# Reading a minibinder interface on a GspE N-terminal domain

The site on this target, the N-terminal domain of the type II secretion protein GspE from an Omnitrophica bacterium, posed a familiar chemical problem. Nonpolar side chains lay beside exposed backbone and charged groups, and a binder had to cover the former without stranding the latter.

The target sequence: MVYSRREIISKKQLFGQILLKRGLITDEQLRDALEAQKKYGGVLGEILVKLGYLTERDVVVALIVQCGFPYIAVNKYDIDPKVLTLLSEEKAKQFNAIPLDKVGDVLSVVMANPLDIATIEEIEKITNCKVATFIATKTEIEEAIKRCYSKKE

The starting 69-residue minibinder: SKEFIKNFLEQEEILLRSLGRRKGNGEKVDRFFEEMKRAYEEALESGEMSEEEIMEKFAMMVMEFLESQ

Predicted starting complex, target first:
Amino acid sequence: MVYSRREIISKKQLFGQILLKRGLITDEQLRDALEAQKKYGGVLGEILVKLGYLTERDVVVALIVQCGFPYIAVNKYDIDPKVLTLLSEEKAKQFNAIPLDKVGDVLSVVMANPLDIATIEEIEKITNCKVATFIATKTEIEEAIKRCYSKKE
Amino acid sequence: SKEFIKNFLEQEEILLRSLGRRKGNGEKVDRFFEEMKRAYEEALESGEMSEEEIMEKFAMMVMEFLESQ
């Protein structure tokens, strides 16, 4: 799924309200997470997981339902070395993201935080591609990075 | 929201059919998504569940299938 910057900003603003509407968190839990985000920075979904209010899976399901990001169990797939080298291992770890496939000038990237506009824009700059985002859990992405980049020669 | 679900299933199906062919399970993936699309349409037509409930159920089913592959 390829989203414009404006679309991503809109989806990011709605994410917390969607969690409330679906009963996945309470008003108090959302306020706690937003205060922590304001004070320390970070991604709202990850903060909710760190605070114990959601699991990684809960965040992924919410992003699929709310935003339509396609899911992939990325830790189970081999990635073409030509695609994998478009983003260094260091950047993949930094971004919590791994390139999956390239078709023309569109790069499919699996991200833990697909609403992270700054990271998407940096990947587009580094790769000179338009990014189409897929989602997986942070754990799945970490496992994929470890496995896939260790096989590269 | 109906448009988002349709786009999700179509885009994921295209990519996963490609990945499934490389992994050698393309027929299983094809059958899964054909069944999912049929079940999705039946759930919408029944009216027994809200669209959000249907979307959540289908997201969970897709995740369980892909995690098992």

All structures and binding changes came from computational modelling of the interface, and none was measured. The binder faced the target with helix 1, which included positions 4 to 23, and helix 3, which included 51 to 67. Each step made substitutions in the parent, the best design up to that point.

## Step 1: p.Arg22Ile/p.Glu56Ile/p.Glu67Lys

With p.Arg22Ile/p.Glu56Ile/p.Glu67Lys, the binder was expected to bind less tightly. No reliable pose emerged. The parent's Glu56 and Glu67 had formed salt bridges with target Arg22 and Arg57, respectively, while its own Arg22 only grazed target Asp101. Removing both acids may have contributed.

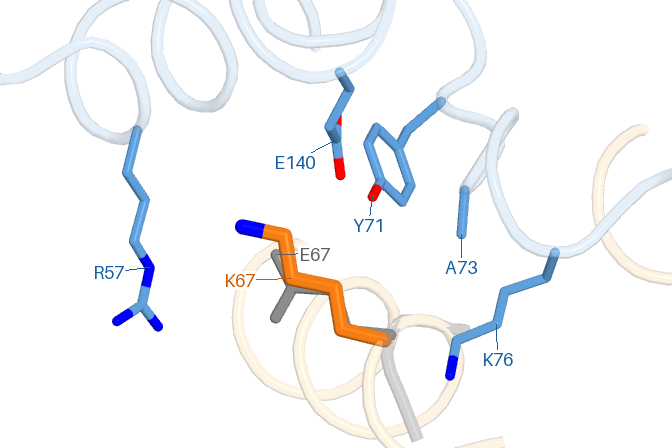
The p.Glu67Lys site near target Arg57, Lys76 and Glu140, with the old side chain gray, the new one orange and target residues blue. Here and below, any dashes link polar atoms that lie close in one sampled model; the discussion ignores those that don't recur across predictions.

## Step 2: p.Leu66Gln

p.Leu66Gln left the design a far stronger predicted binder, and the variant became the parent. Leucine had simply rested against target Tyr71. Glutamine kept that contact, reached Ile72, and hydrogen-bonded to the backbone of Tyr71 and Ala73. Its amide probably satisfied polar groups in this target loop that a hydrocarbon could not.

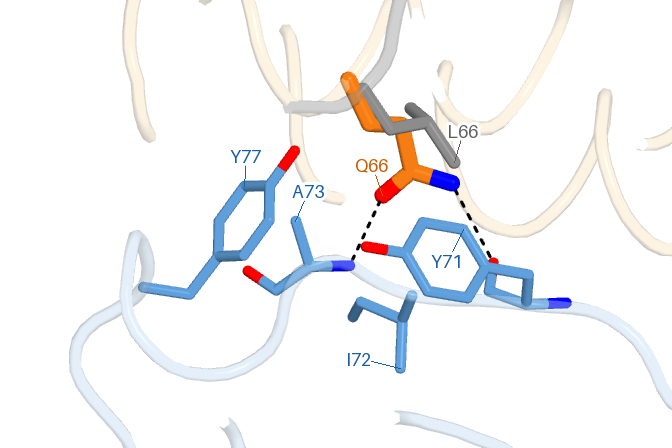
p.Leu66Gln beside target Tyr71, Ile72 and Ala73.

## Step 3: p.Leu19Ala/p.Glu52Lys/p.Glu67Arg

Here p.Leu19Ala/p.Glu52Lys/p.Glu67Arg was examined, and predicted binding was greatly diminished. Ala19 kept target Tyr77 but lost Ile72, and Lys52 gave up a salt bridge to target Arg22. Arg67 paired with target Glu140 but sat near the like-charged Arg57. The individual costs could not be separated.

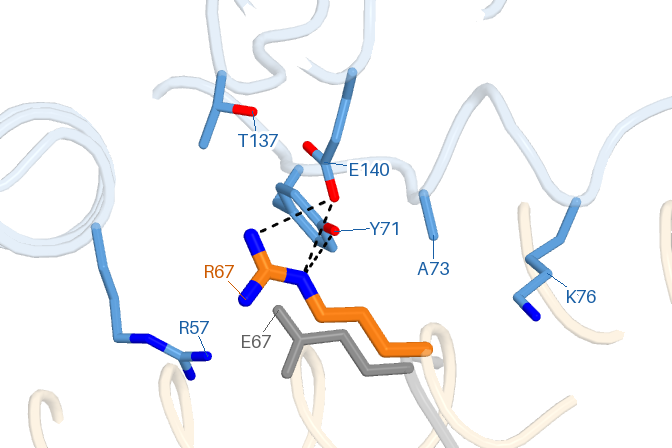
p.Glu67Arg with target Arg57, Tyr71 and Glu140.

## Step 4: p.Phe4Tyr/p.Leu15Ser/p.Glu51Ala

Of the parent and the p.Phe4Tyr/p.Leu15Ser/p.Glu51Ala variant, neither was clearly the better predicted binder, so the parent stayed. Tyr4 added hydrogen bonds to the target backbone from Val65 to Gly68, while Ser15 kept Phe134 but lost Ile72. These effects may have cancelled. Position 51 made no lasting contact either way.

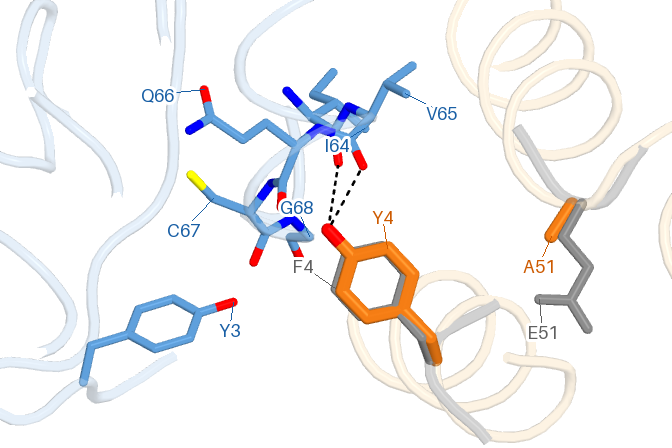
p.Phe4Tyr and p.Glu51Ala, shown with target Val65 to Gly68.

## Step 5: p.Glu12Gln/p.Met55Lys/p.Ala59Val

p.Glu12Gln/p.Met55Lys/p.Ala59Val was a large loss for predicted binding. Gln12 preserved the hydrogen bond to the target's Tyr71 backbone but no longer lay against Pro70 and Tyr71. Lys55 lost target Ile64, and Val59 added Val65. Charge and extra bulk beside these nonpolar residues were both plausible liabilities.

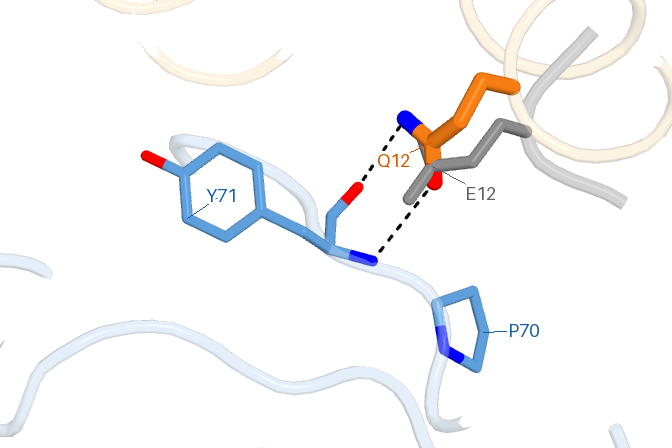
p.Glu12Gln next to target Pro70 and Tyr71.

## Step 6: p.Leu15Ala/p.Gly20Asp/p.Met60Asn

With p.Leu15Ala/p.Gly20Asp/p.Met60Asn, the binder was expected to bind more tightly, and all three were carried forward. Ala15 still met target Ile72 and Phe134 despite its smaller size. Asn60 hydrogen-bonded to target Arg57, which methionine had only brushed, and position 20 remained off the interface. The new bond offered a possible explanation, though it was not tested alone.

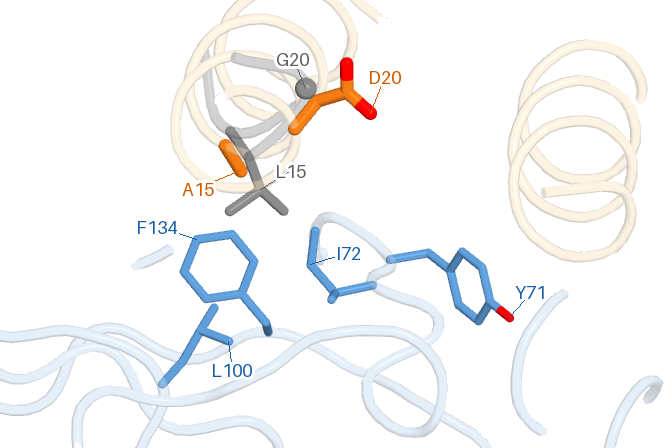
p.Leu15Ala and p.Gly20Asp, shown with target Ile72, Leu100 and Phe134.

## Step 7: p.Phe8His/p.Leu19Glu/p.Glu64Tyr

p.Phe8His/p.Leu19Glu/p.Glu64Tyr left the design a much weaker predicted binder, with no trustworthy pose. Phe8 had covered target Ile64 and Gly68 to Pro70, and Leu19 had covered Ile72, Tyr77 and Leu100, whereas Glu64 scarcely reached Arg57. Putting polar groups on two largely nonpolar patches probably carried a desolvation cost.

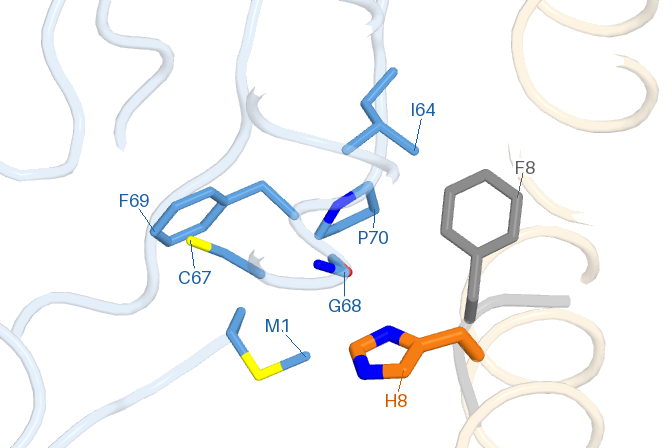
p.Phe8His, laid onto the parent's pose, with target Ile64, Phe69 and Pro70.

## Step 8: p.Glu12Gln/p.Leu19Ala/p.Glu64Asp

The combination p.Glu12Gln/p.Leu19Ala/p.Glu64Asp enhanced predicted binding and gave the next parent. Asp64, although shorter than glutamate, formed a salt bridge with target Arg57. Gln12 retained glutamate's contacts, and Ala19 held target Ile72 and Tyr77 while releasing Leu100. Both Gln12 and Ala19 had appeared in earlier losses, a reminder that a group's result need not apply to each member.

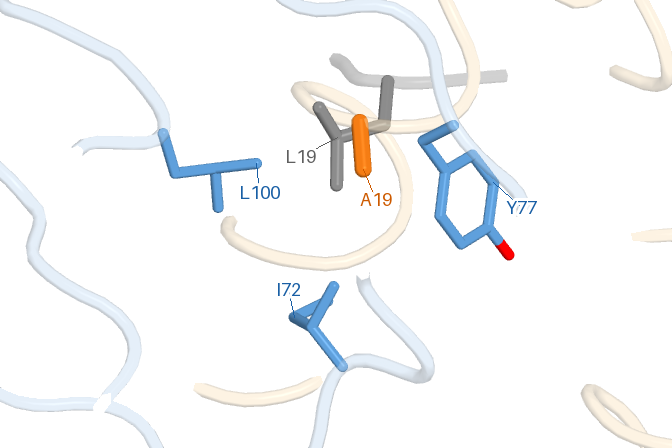
p.Leu19Ala with target Ile72, Tyr77 and Leu100.

## Step 9: p.Phe4Glu/p.Arg22Lys/p.Glu52Asp

Between the parent and the p.Phe4Glu/p.Arg22Lys/p.Glu52Asp variant, the better predicted binder was the parent. Glu4 abandoned the ring's contacts with target Cys67 and Gly68, and Lys22 lost arginine's hold on target Asp78 and Asp80. Asp52 still touched target Val65, as glutamate had.

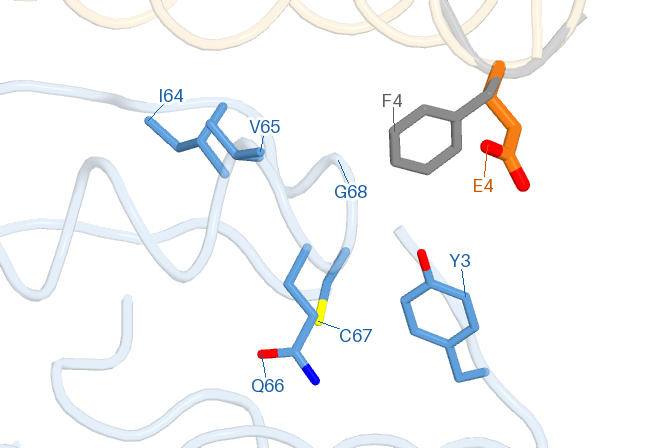
p.Phe4Glu near target Cys67 and Gly68.

## Step 10: p.Gln12Val/p.Ala15Trp/p.Val62Ile

p.Gln12Val/p.Ala15Trp/p.Val62Ile cost a great deal of predicted binding. Val12 could not hydrogen-bond to the target's Tyr71 backbone, and Ile62 loosened its contact with that residue. Trp15 additionally reached target Tyr77 and Leu100, but binder Leu16 and Ala19 both lost Ile72, suggesting that the large ring displaced its neighbours.

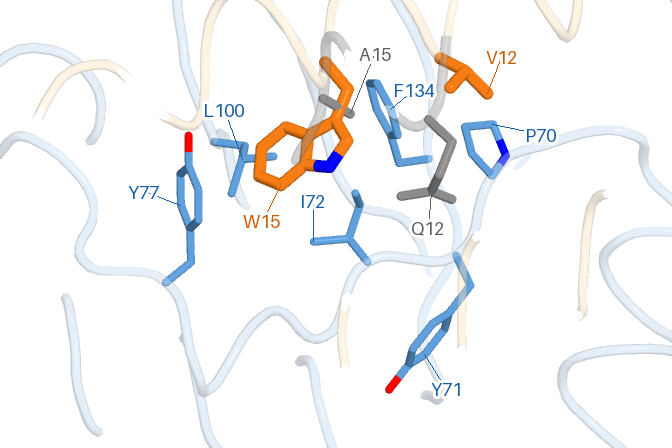
p.Ala15Trp and p.Gln12Val with target Pro70, Tyr71, Ile72 and Phe134.

## Step 11: p.Met55Tyr

With p.Met55Tyr alone, the binder was expected to bind less tightly. Methionine had lain across target Ile64 and Val65, whereas tyrosine touched Val65 and Gly68. The rigid ring apparently fitted this helical surface less well than a flexible nonpolar chain.

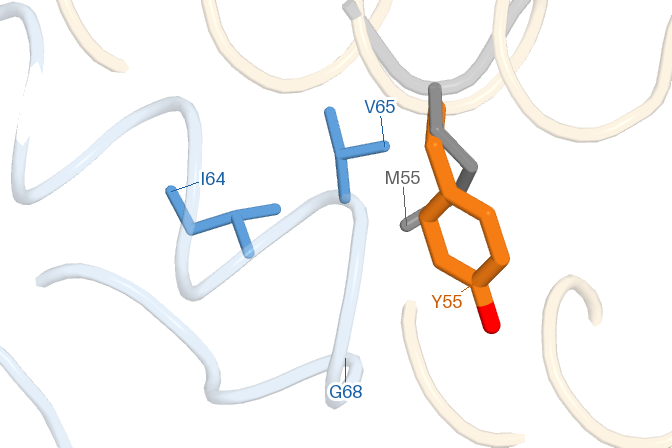
p.Met55Tyr with target Ile64, Val65 and Gly68.

## Step 12: p.Met55Lys

p.Met55Lys left the design a weaker predicted binder. Lysine kept target Val65 but lost Ile64, and binder Ala59 slipped off target Val61. Flexibility alone therefore seemed insufficient here. This substitution may also have accounted for part of the loss in step 5.

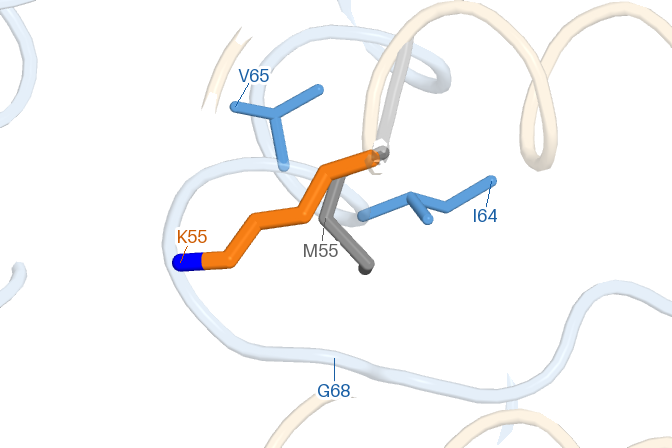
p.Met55Lys with target Ile64, Val65 and Gly68.

## Step 13: p.Arg22Lys

Here p.Arg22Lys was examined alone, and predicted binding was essentially unaffected, so arginine stayed. Lysine lost the salt bridge to target Asp80 and only skimmed that loop. The bridge thus appeared dispensable, which pointed to the other substitutions in step 9.

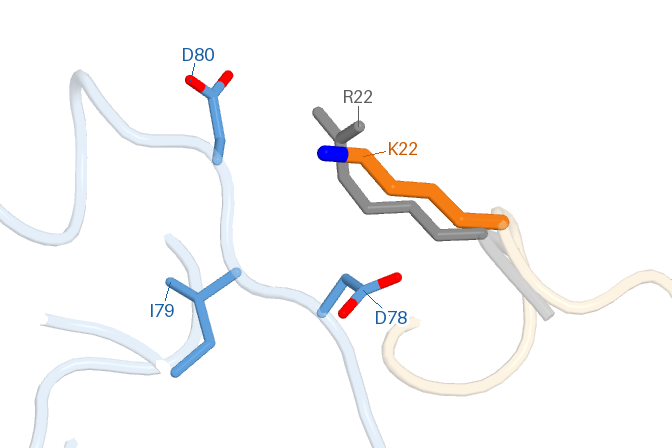
p.Arg22Lys near target Asp78, Ile79 and Asp80.

## Step 14: p.Lys23Arg/p.Glu52Asp/p.Met55Lys

When p.Lys23Arg/p.Glu52Asp/p.Met55Lys was compared with the parent, the parent was the better predicted binder. Arg23 rested on target Tyr77 as lysine had, Asp52 drew back from Val65, and Lys55 again lost Ile64. Given step 12, Lys55 could have been enough to explain the result.

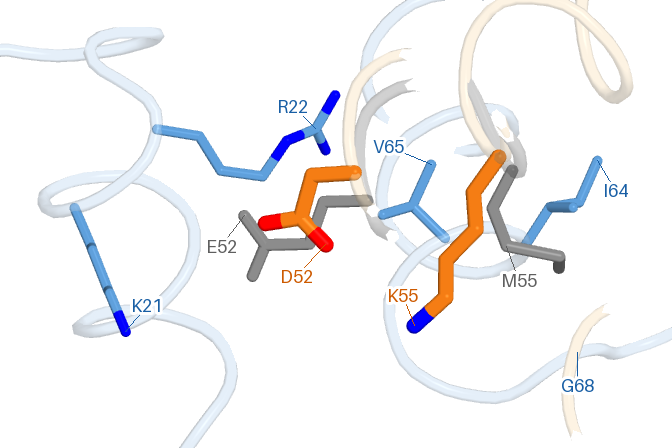
p.Met55Lys and p.Glu52Asp near target Arg22, Ile64 and Val65.

## Step 15: p.Glu67Arg

p.Glu67Arg was predicted to be about binding-neutral and was not kept. Arginine exchanged the salt bridge with target Arg57 for one with Glu140, and the backbone hydrogen bond to target Lys76 persisted. Lying between opposite charges, this position seemingly traded one attraction and repulsion for another. The reversal was therefore unlikely to explain step 3 by itself.

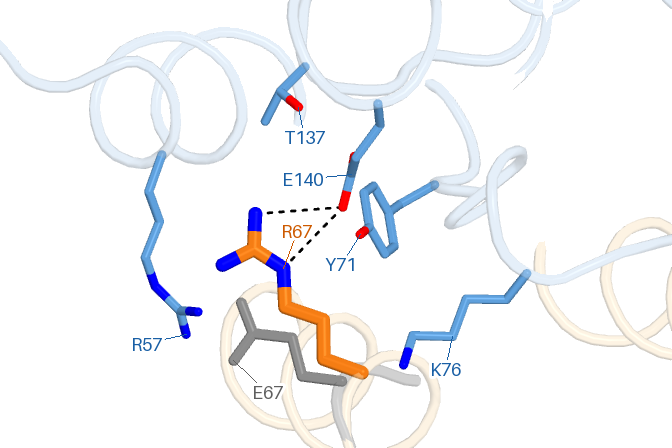
p.Glu67Arg with target Arg57, Lys76 and Glu140.

## Step 16: p.Leu16Met/p.Met63Pro/p.Gln66Lys

With p.Leu16Met/p.Met63Pro/p.Gln66Lys, the binder was expected to bind far less tightly, and it could not be placed with confidence. Leu16 had touched target Ile72, and Met63 had covered Arg57, Val60 and Tyr71. Proline probably disrupted helix 3, and lysine could not both donate and accept hydrogen bonds as the Gln66 amide could.

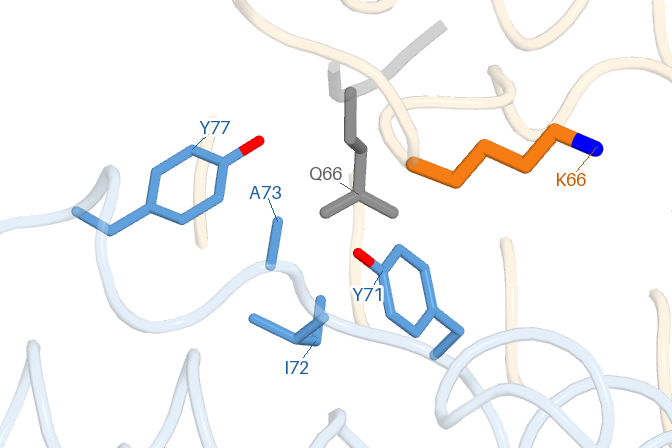
p.Gln66Lys, laid onto the parent's pose, with target Tyr71, Ile72 and Ala73.

## Step 17: p.Ala19Ile/p.Met55Trp/p.Glu56Arg

p.Ala19Ile/p.Met55Trp/p.Glu56Arg left the design a far weaker predicted binder. Ile19 added target Leu100 and Trp55 added Gly68, but binder Ala15 lost target Ile72. Arg56 replaced the salt bridge to target Arg22 with a like-charge encounter. Repulsion and crowding may together have outweighed the extra packing.

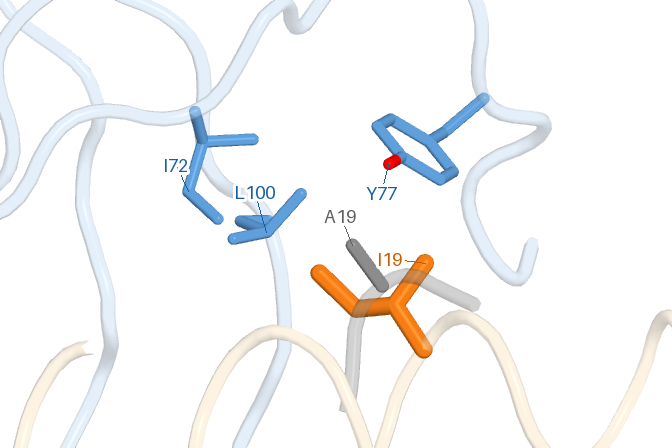
p.Ala19Ile with target Ile72, Tyr77 and Leu100.

## Step 18: p.Arg22Tyr/p.Gln66Trp/p.Glu67Trp

The set p.Arg22Tyr/p.Gln66Trp/p.Glu67Trp diminished predicted binding. Trp66 still covered target Tyr71 to Ala73 but lacked glutamine's hydrogen bonds to their backbone. Tyr22 and Trp67 gave up salt bridges, the former touching target Tyr77 and the latter bonding to Tyr71 and Glu140. The missing amide was a likely contributor, in keeping with step 2.

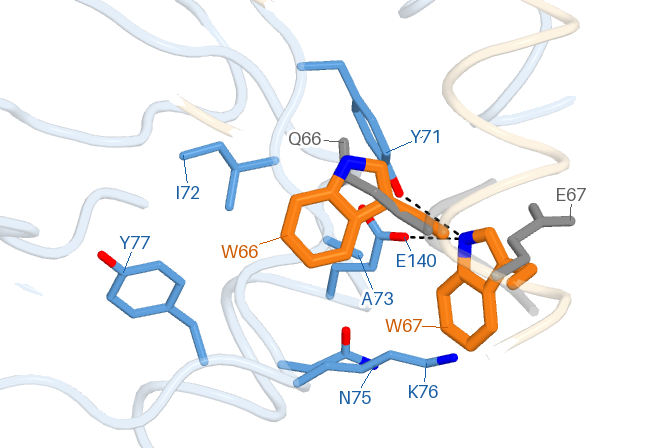
p.Gln66Trp and p.Glu67Trp with target Tyr71, Ala73, Lys76 and Glu140.

## Step 19: p.Phe4Glu/p.Leu16Phe/p.Glu52Asp

Of the parent and the p.Phe4Glu/p.Leu16Phe/p.Glu52Asp variant, the better predicted binder was the parent. Phe16 kept target Ile72 and Asp52 kept Val65, but Glu4 again left Cys67 and Gly68. Binder Gln66 also shifted from the target's Tyr71 backbone toward Tyr77. Since Glu4 always came with Asp52, their effects remained entangled.

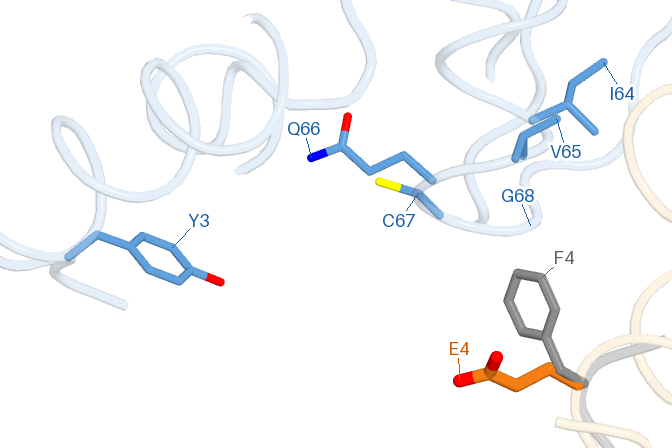
p.Phe4Glu near target Val65, Cys67 and Gly68.

## The resulting design

The best design came from step 8 and was predicted to bind far better than the start, with a confidently modelled interface. It carried p.Glu12Gln/p.Leu15Ala/p.Leu19Ala/p.Gly20Asp/p.Met60Asn/p.Glu64Asp/p.Leu66Gln.

Its sequence: SKEFIKNFLEQQEIALRSADRRKGNGEKVDRFFEEMKRAYEEALESGEMSEEEIMEKFANMVMDFQESQ

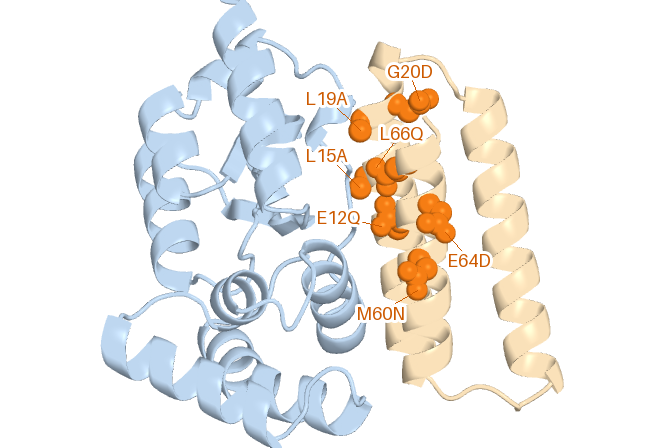
The final complex, with the target pale blue, the binder pale orange and side chains differing from the start as orange spheres.

## What the predictions favored

The predictions favored polar partners for the target's backbone at Tyr71 and Ala73. Binder Gln66 was the clearest case, accompanied by glutamine or glutamate at position 12. Around target Ile64 to Pro70, they favored aromatic rings at binder positions 4 and 8 and methionine at 55. Alanine sufficed at 15 and 19, facing target Ile72.

The preferred designs met target Arg22 with Glu56, and target Arg57 with Asn60, Asp64 and the packing of Met63. Binder position 22 tolerated lysine, and 67 tolerated either glutamate or arginine.

Lysine and tyrosine at binder position 55 were each disfavored alone. Combined substitutions also cautioned against tryptophan at 15, positive charge facing target Arg22, glutamate at 4 or 19, proline within helix 3, and removing the amide at 66.